# Designing a nanobody against bean pathogenesis-related protein 2

The target was pathogenesis-related protein 2 from the common bean, Phaseolus vulgaris. The site was a patch of its β-strands and an adjoining loop, with a mix of charged, polar and hydrophobic side chains.

Target sequence: MAVFTFEDQTTSPVAPATLYKALVKDADTIVPKAVDSFKSVEIVEGNGGPGTIKKISFVEDGETKFVLHKIEEIDEANLGYSYSIVGGAALPDTAEKISIDSKLSDGPNGGSVVKLSIKYHSKGDAPPNEDELKAGKAKSDALFKVIEAYLLANP

Starting nanobody (VHH): EVQLVESGGGLVQPGGSLRLSCAASGFSLNSYYAIGWVRRAPGKGEELVARIYPKLGSTYYADSVKGRFTISADISKNTAYLQMNSLRVEDTAVYYCAREGGSGKDTNGFDIWGQGTLVTVSS

Predicted structure:
Amino acid sequence: MAVFTFEDQTTSPVAPATLYKALVKDADTIVPKAVDSFKSVEIVEGNGGPGTIKKISFVEDGETKFVLHKIEEIDEANLGYSYSIVGGAALPDTAEKISIDSKLSDGPNGGSVVKLSIKYHSKGDAPPNEDELKAGKAKSDALFKVIEAYLLANP
Amino acid sequence: EVQLVESGGGLVQPGGSLRLSCAASGFSLNSYYAIGWVRRAPGKGEELVARIYPKLGSTYYADSVKGRFTISADISKNTAYLQMNSLRVEDTAVYYCAREGGSGKDTNGFDIWGQGTLVTVSS
């Protein structure tokens, strides 16, 4: 099973501690309020810490879809958060899982820098389809912007 | 090539038991795919009866079958099972094994379906 690693970085005007809390602790409260397509979240396994698997359901183009998120690591002291997509609509048939390691730090004007390390765990040896990766990344970025906009409107 | 094949249906008297099998091929149950049993009875739509995540062991049961039905999986045989005890006439239905893949046309996200096996509970 081959692993392909991709790096990404983005910025936000939201302060690192505030953004981290929203993305890691308060997402289950914020997403239903901020995201029109949201349908439900179900804890499939675990109690909210590492090892927890959530089934997150949403309606897209009139169809109910879901994604399985497994919490891998929570490092509040260093504003680190790691999770994996282990099933559902965002996991290509050719992948065993997609792991995301994120870390927030100080950015310009009191905002944040968000660094991501994305690992595609292939079922075989073939690299991921680039168009599928870009599409998934675009959806993740859109969700991030929705949460960010919510935080800016509700300080 | 991804297939689910049900077996074990038949005629049984009220109070009796049956065990349904769902043999998977083309993918491994040692994965985060869930396997569900869905039944269709006259006068009712489809009902998700039970669901298991074989890798995790996590299960769900409809209220109508709690305490009477048990879903399980044997990863080494790549097979899921539905043990049906204390059967009632109301349990008469075609039972389908289905895989929950997270992308699909139904509300539960089932993407692969078996052909169904008939369970008739009648004296």
């Amino acid at each position: 099973m081959a692993v392909f690693t991709f790096e990404d970085q983005t910025t936000s005007p939201v302060a690192p501690a505030t953004l981290y809390k929203a993305l890691v602790k308060d997402a289950d409260t914020i997403v239903p309020k901020a995201v029109d397509s949201f349908k439900s979240v179900e804890i499939v396994e675990g109690n909210g810490g590492p090892g927890t698997i959530k089934k997150i359901s949403f309606v897209e183009d009139g169809e109910t879809k879901f994604v399985l998120h497994k919490i891998e690591e929570i490092d509040e002291a260093n504003l680190g958060y790691s999770y994996s997509i282990v099933g559902g609509a965002a996991l290509p048939d050719t992948a065993e899982k997609i792991s995301i390691d994120s870390k927030l730090s100080d950015g310009p004007n009191g905002g944040s820098v968000v660094k991501l390390s994305i690992k595609y765990h292939s079922k075989g040896d073939a690299p991921p389809n680039e168009d599928e990766l870009k599409a998934g990344k675009a959806k993740s970025d859109a969700l991030f912007k929705v949460i960010e906009a919510y935080l800016l409107a509700n300080p | 090539e991804v297939q689910l094949v049900e077996s074990g249906g038949g005629l049984v008297q009220p109070g009796g038991s049956l065990r349904l099998s769902c043999a998977a091929s083309g993918f491994s149950l040692n994965s985060y795919y869930a396997i569900g049993w869905v039944r269709r009875a006259p006068g009712k739509g489809e009902e998700l009866v039970a669901r298991i995540y074989p890798k995790l062991g996590s299960t769900y049961y409809a209220d109508s079958v709690k305490g009477r039905f048990t879903i399980s999986a044997d990863i080494s045989k790549n097979t899921a099972y539905l043990q049906m005890n204390s059967l009632r006439v109301e349990d008469t239905a075609v039972y389908y094994c289905a895989r929950e893949g997270g992308s699909g046309k139904d509300t539960n996200g089932f993407d692969i379906w078996g052909q169904g096996t008939l369970v008739t509970v009648s004296s």

All structures and effects described here came from calculation, and none was measured in an experiment. Numbering runs sequentially along each chain and follows no antibody scheme. Each step mutated the working design, meaning the best one so far, and was compared with it.

## The CDR3 loop

Step 1, S103R in the binder's CDR3, left predicted binding about the same. The starting nanobody could not be placed reliably on the target, and neither could the arginine variant, so there were no contacts to interpret. Serine stayed.

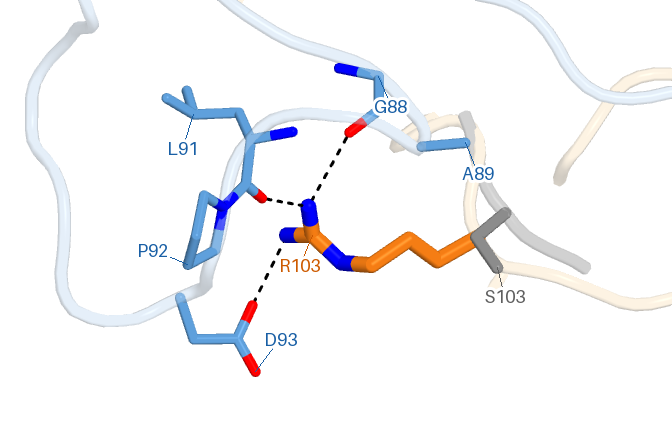
S103R near target G88, A89, L91, P92 and D93, with the old side chain in gray, the new one in orange and target residues in blue. Each close-up shows one of several predicted models, with close polar atoms joined by dashes; the description keeps to bonds found in a majority of the models.

Step 2, T107D further along CDR3, also came out level in the prediction. Exchanging a neutral hydroxyl side chain for a negative one left the binding position just as uncertain, and the starting sequence remained the working design.

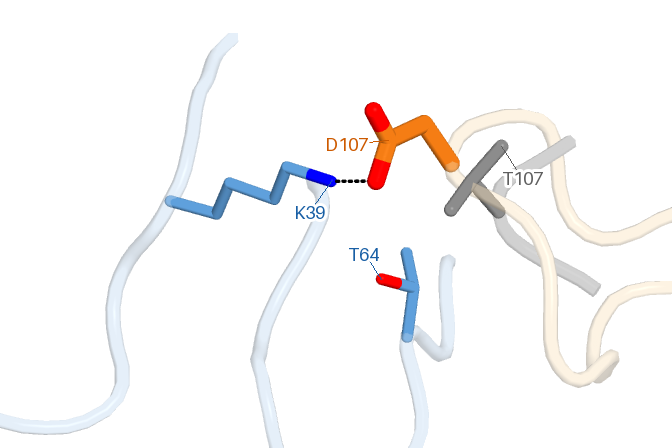
T107D with target K39 and T64.

## CDR1 and the target loop

Step 3, Y32D in CDR1, was predicted to boost binding greatly. The tyrosine design had no dependable placement, whereas the new aspartate rested against target F66, L68, G87 and G88 and hydrogen-bonded to the backbone of G88.

A short carboxylate is a good acceptor for an exposed backbone NH, so it may have anchored CDR1 where a bulky ring fitted poorly. Without a trustworthy earlier structure, the tyrosine's role remained unclear. D32 was carried forward.

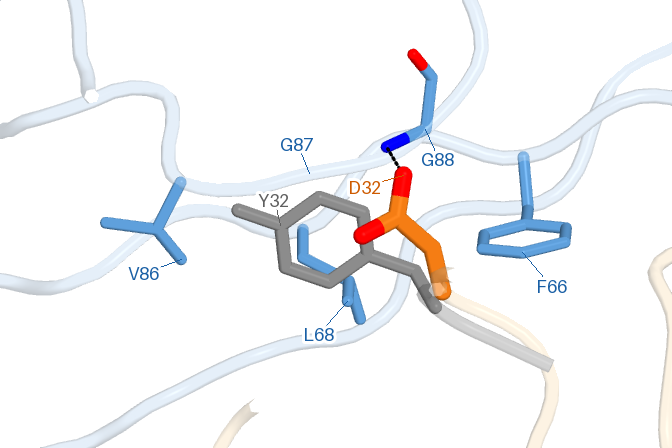
Y32D with target F66, L68, V86, G87 and G88, the old binder overlaid on the new pose.

## CDR3 and CDR2 across the strands

Step 4, G102L in CDR3, came out behind in the prediction. The glycine had only grazed target K55, S57, T64, K65 and F66, and with leucine the nanobody no longer had a well-defined position. Glycine takes up minimal room and allows backbone angles that other residues resist, so it can matter even where it contributes little contact. The mutation was dropped.

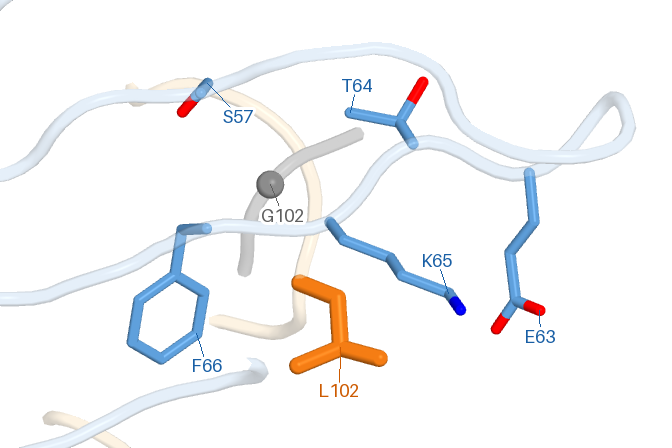
G102L with target S57, E63, T64, K65 and F66.

With step 5, G104Q in CDR3, the modelled interface improved. Glycine had just brushed target T64, while glutamine hydrogen-bonded to it and lay against target K39. Next door, binder S103 gained backbone hydrogen bonds to target S40 and S57 and a hydrogen bond to K55, although binder R51 lost its salt bridge with target E42.

The longer polar side chain probably helped both through its own contacts and by settling the loop against the strands. Q104 joined the working design.

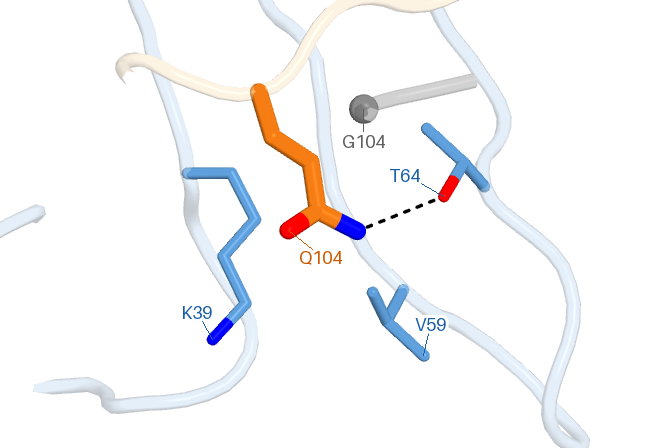
G104Q with target K39, V59 and T64.

Step 6, S58M+G102Y in CDR2 and CDR3, was strongly disfavored by the calculation. Binder S58 had sat against target E45 and hydrogen-bonded to it, and G102 had skimmed target S57, T64, K65 and F66. The double mutant could not be positioned with confidence. Bulk at 102 was a plausible cause, given the leucine result, but this step could not separate the mutations. Neither was kept.

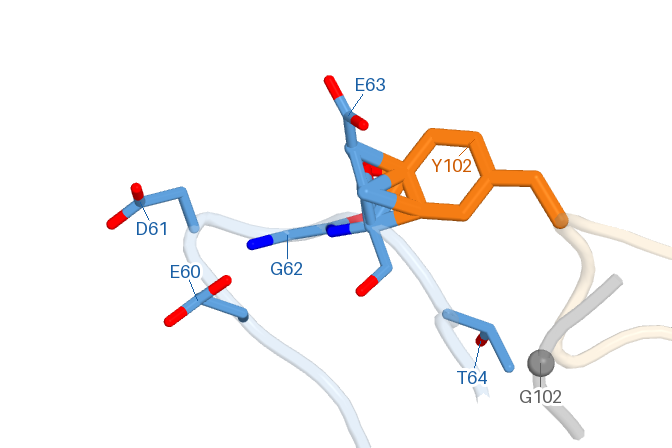
G102Y with target E60, D61, G62, E63 and T64, the old binder overlaid on the new pose.

Step 7, S103N, was predicted to destabilize the complex severely. Serine's bonds to target S40, S57 and K55 gave way to an asparagine that hydrogen-bonded to K39 and leaned on T64. The backbone bonds passed to its neighbours, with binder G102 now meeting S57 and Q104 meeting S40. Q104 also lost its bond to T64, while binder R51 regained its salt bridge with target E42.

This suggested that the loop had slipped into a less favorable alignment, for which the new bonds did not compensate. Serine was retained.

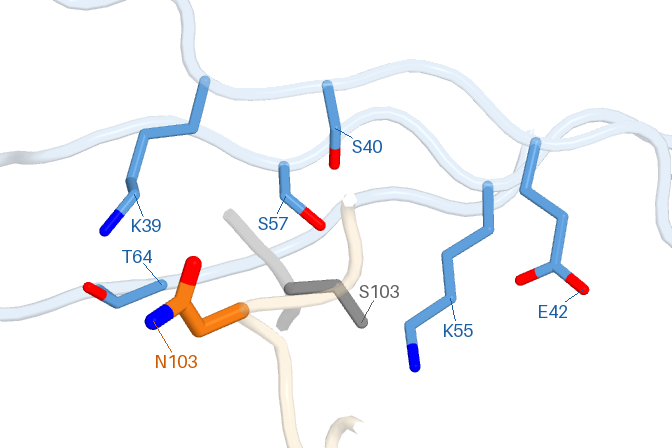
S103N with target K39, S40, E42, K55, S57 and T64.

Step 8, S103T+Q104D, came out slightly ahead in the prediction. Threonine preserved the backbone bonds to target S40 and S57 and the hydrogen bond to K55, and it added a hydrogen bond to E42. Aspartate gave up glutamine's bond to target T64 but stayed against K39, now forming a salt bridge with it.

Threonine keeps serine's hydroxyl while restricting the backbone more, and a carboxylate complements a lysine. Either could have supplied the small gain, and both were carried forward.

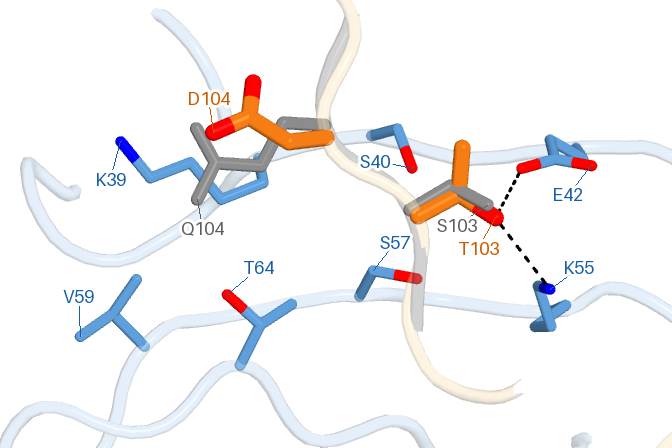
S103T+Q104D with target K39, S40, E42, K55, S57, V59 and T64.

In step 9, G102E+T103S, the modelled interface deteriorated sharply. Glutamate pressed against target T64, K65 and F66, which glycine had only skimmed. Residue 103 went from a hydrogen-bond network to faint contact with target S40, K55 and S57, and binder D104 lost its salt bridge. Binder Y53 and L56 gained packing against target L68 and V86, respectively.

Serine had bonded well at 103 earlier, so the likelier cause was the side chain at 102 displacing the loop. The pair was discarded.

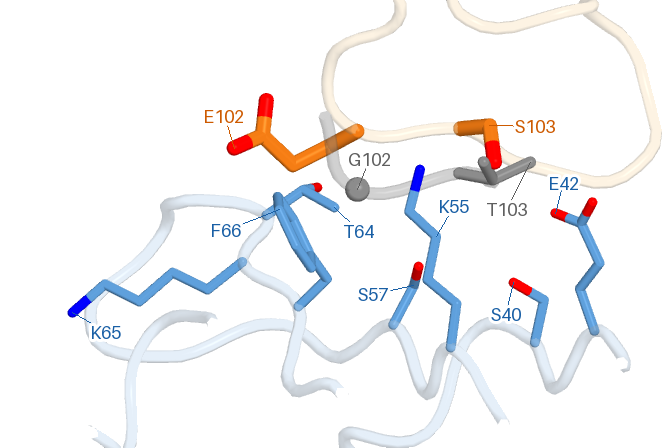
G102E+T103S with target S40, E42, K55, S57, T64, K65 and F66.

## Around target K55 and V44

Step 10, E100Q+T103E in CDR3, made no appreciable difference to predicted binding. Binder E100 had formed a salt bridge with target K55, which the neutral glutamine hardly reached. The new E103 took over that pairing and kept the backbone bond to target S57, but it sat near the like charge of target E42, and binder D104 lost its bridge to K39.

Moving the acid along the loop seemed to be a roughly even trade, with K55 still given a negative partner. The working design was unchanged.

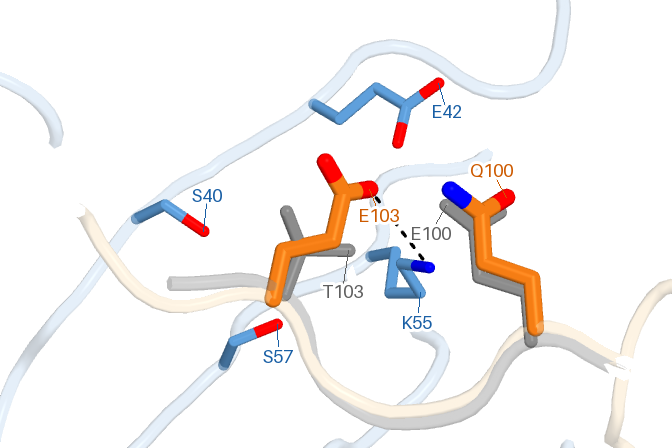
E100Q+T103E with target S40, E42, K55 and S57.

Step 11, G102M, was predicted to diminish binding greatly. Methionine made firmer contact with target T64 than glycine had, and binder T103 gained a hydrogen bond to S40. However, target K55 lost both its salt bridge with E100 and its hydrogen bond with T103, and the bridge from D104 to target K39 disappeared.

Even a flexible side chain apparently disturbed the surrounding polar contacts. Glycine stayed, consistent with a need for either its small size or its backbone freedom.

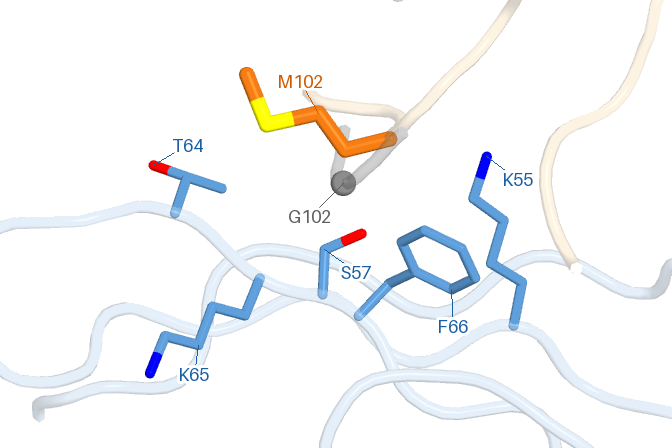
G102M with target K55, S57, T64, K65 and F66.

Step 12, Y53W in CDR2, was neither favored nor disfavored by the calculation. Both rings lay against target V44. Elsewhere, binder S58 gained packing with target E45, R51 came near the like charge of target K55, and the links from T103 to E42 and from D104 to K39 lost their hydrogen bond and salt bridge, respectively. Either aromatic seemed sufficient to cover the small valine, and tyrosine was kept.

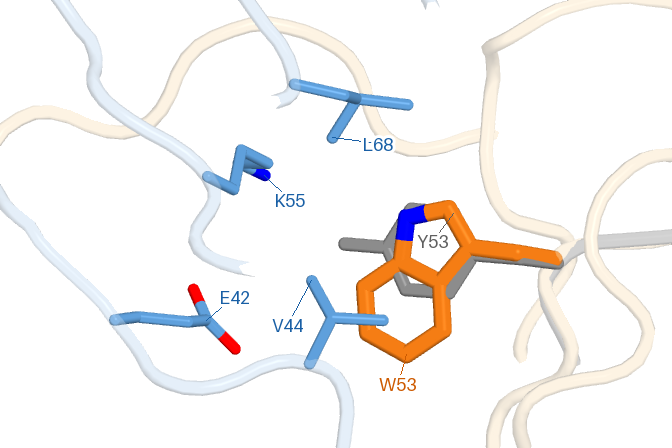
Y53W with target E42, V44, K55 and L68.

Step 13, G101L in CDR3, came out far behind in the prediction. Leucine retained glycine's backbone hydrogen bond to target K55 and added contact with T64. Binder S58 gained packing with target E45, but T103 exchanged its hydrogen bonds to target E42 and K55 for a bond to S40, and D104 lost its salt bridge.

As at 102, extra bulk near T64 probably shifted the rest of the loop. G101 remained.

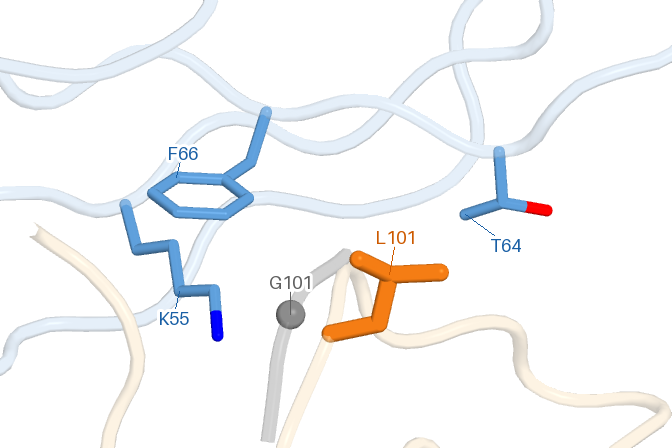
G101L with target K55, T64 and F66.

Step 14, L56I+T103R in CDR2 and CDR3, left the modelled interface about as good as before. Isoleucine sat against target I53 just as leucine had. Arginine kept the backbone bonds to target S40 and S57 and replaced threonine's hydrogen bonds to E42 and K55 with a salt bridge to E42. Binder S58 gained packing with target E45, and D104 again lost its bridge.

Position 103 could evidently accommodate a long side chain, so size alone did not explain the asparagine result. Neither mutation was adopted.

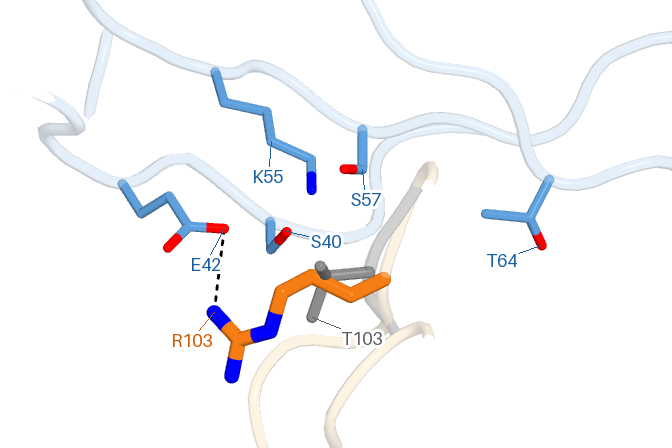
T103R with target S40, E42, K55, S57 and T64.

## CDR1 and CDR2 at target F66 and E45

Step 15, Y33Q in CDR1, was predicted to diminish binding. Glutamine still touched target F66, as tyrosine had. Binder Y53 and L56 picked up contacts with target L68 and V86, while T103 lost its hydrogen bond to target E42.

The contacts alone did not clearly explain the loss, though a flexible polar amide is probably a poorer partner for phenylalanine than another aromatic ring. Y33 stayed.

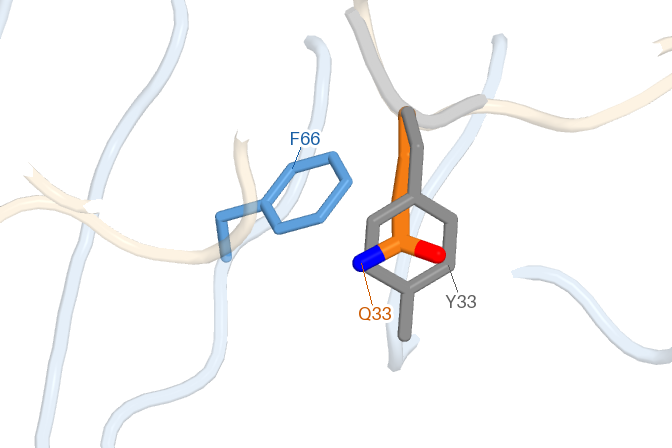
Y33Q with target F66.

Step 16, S58M in CDR2, probably came out behind in the prediction, though with some doubt. Serine's hydrogen bond to target E45 was replaced by methionine packing against V44, E45 and I53. Binder L56 lost its contact with I53, and T103 lost its bond to target E42.

Methionine may simply have taken its neighbour's hydrophobic contact while depriving the glutamate of a polar partner. Serine was retained.

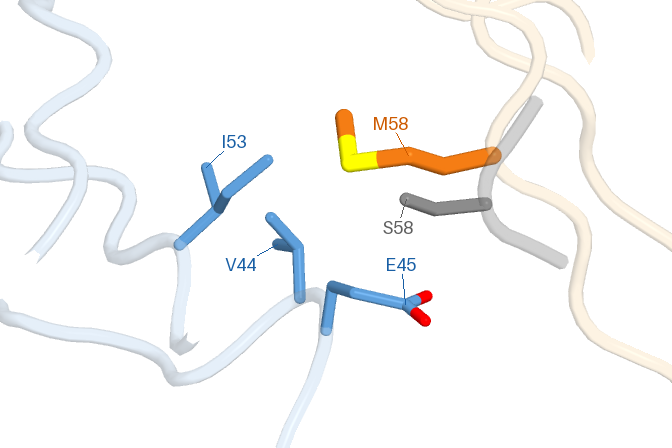
S58M with target V44, E45 and I53.

## The whole interface

The best design was the one from step 8, carrying Y32D+S103T+G104D relative to the start. It came out far ahead of the starting nanobody in the prediction, and its interface was modelled with moderate confidence.

Final sequence: EVQLVESGGGLVQPGGSLRLSCAASGFSLNSDYAIGWVRRAPGKGEELVARIYPKLGSTYYADSVKGRFTISADISKNTAYLQMNSLRVEDTAVYYCAREGGTDKDTNGFDIWGQGTLVTVSS

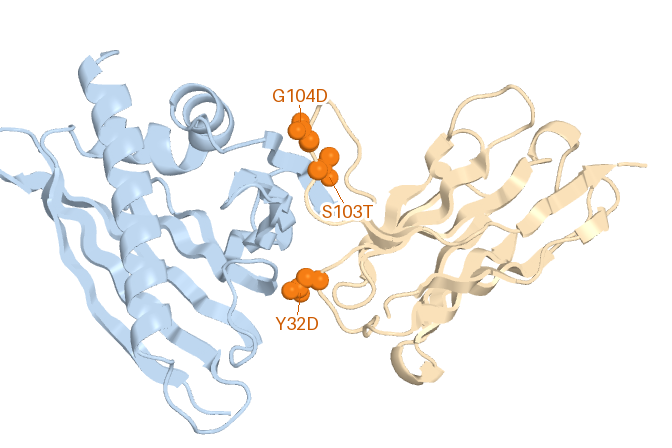
The final complex, with the target in pale blue, the binder in pale orange and the side chains that differ from the start as orange spheres.

Against this target, the predictions favored aspartate at binder position 32, bonded to the backbone of target G88, and an aromatic ring at 33 against F66. In CDR2 they accepted tyrosine or tryptophan at 53 over target V44 and leucine or isoleucine at 56 against I53, and they probably preferred a small hydroxyl at 58 for E45.

In CDR3 they favored glycines at 101 and 102, followed by a residue at 103 that held its backbone against the strands at target S57. Threonine did so while also bonding to S40, E42 and K55. The leading designs offered target K55 an acid, from either 100 or 103. At 104, glutamine or aspartate against target K39 was preferred to glycine, although the salt bridge itself appeared dispensable.

The calculations argued against larger residues at 101 or 102, asparagine at 103, tyrosine at 32 and glutamine at 33. Added packing was generally disfavored when it came at the expense of the polar network that held CDR3 on the strands.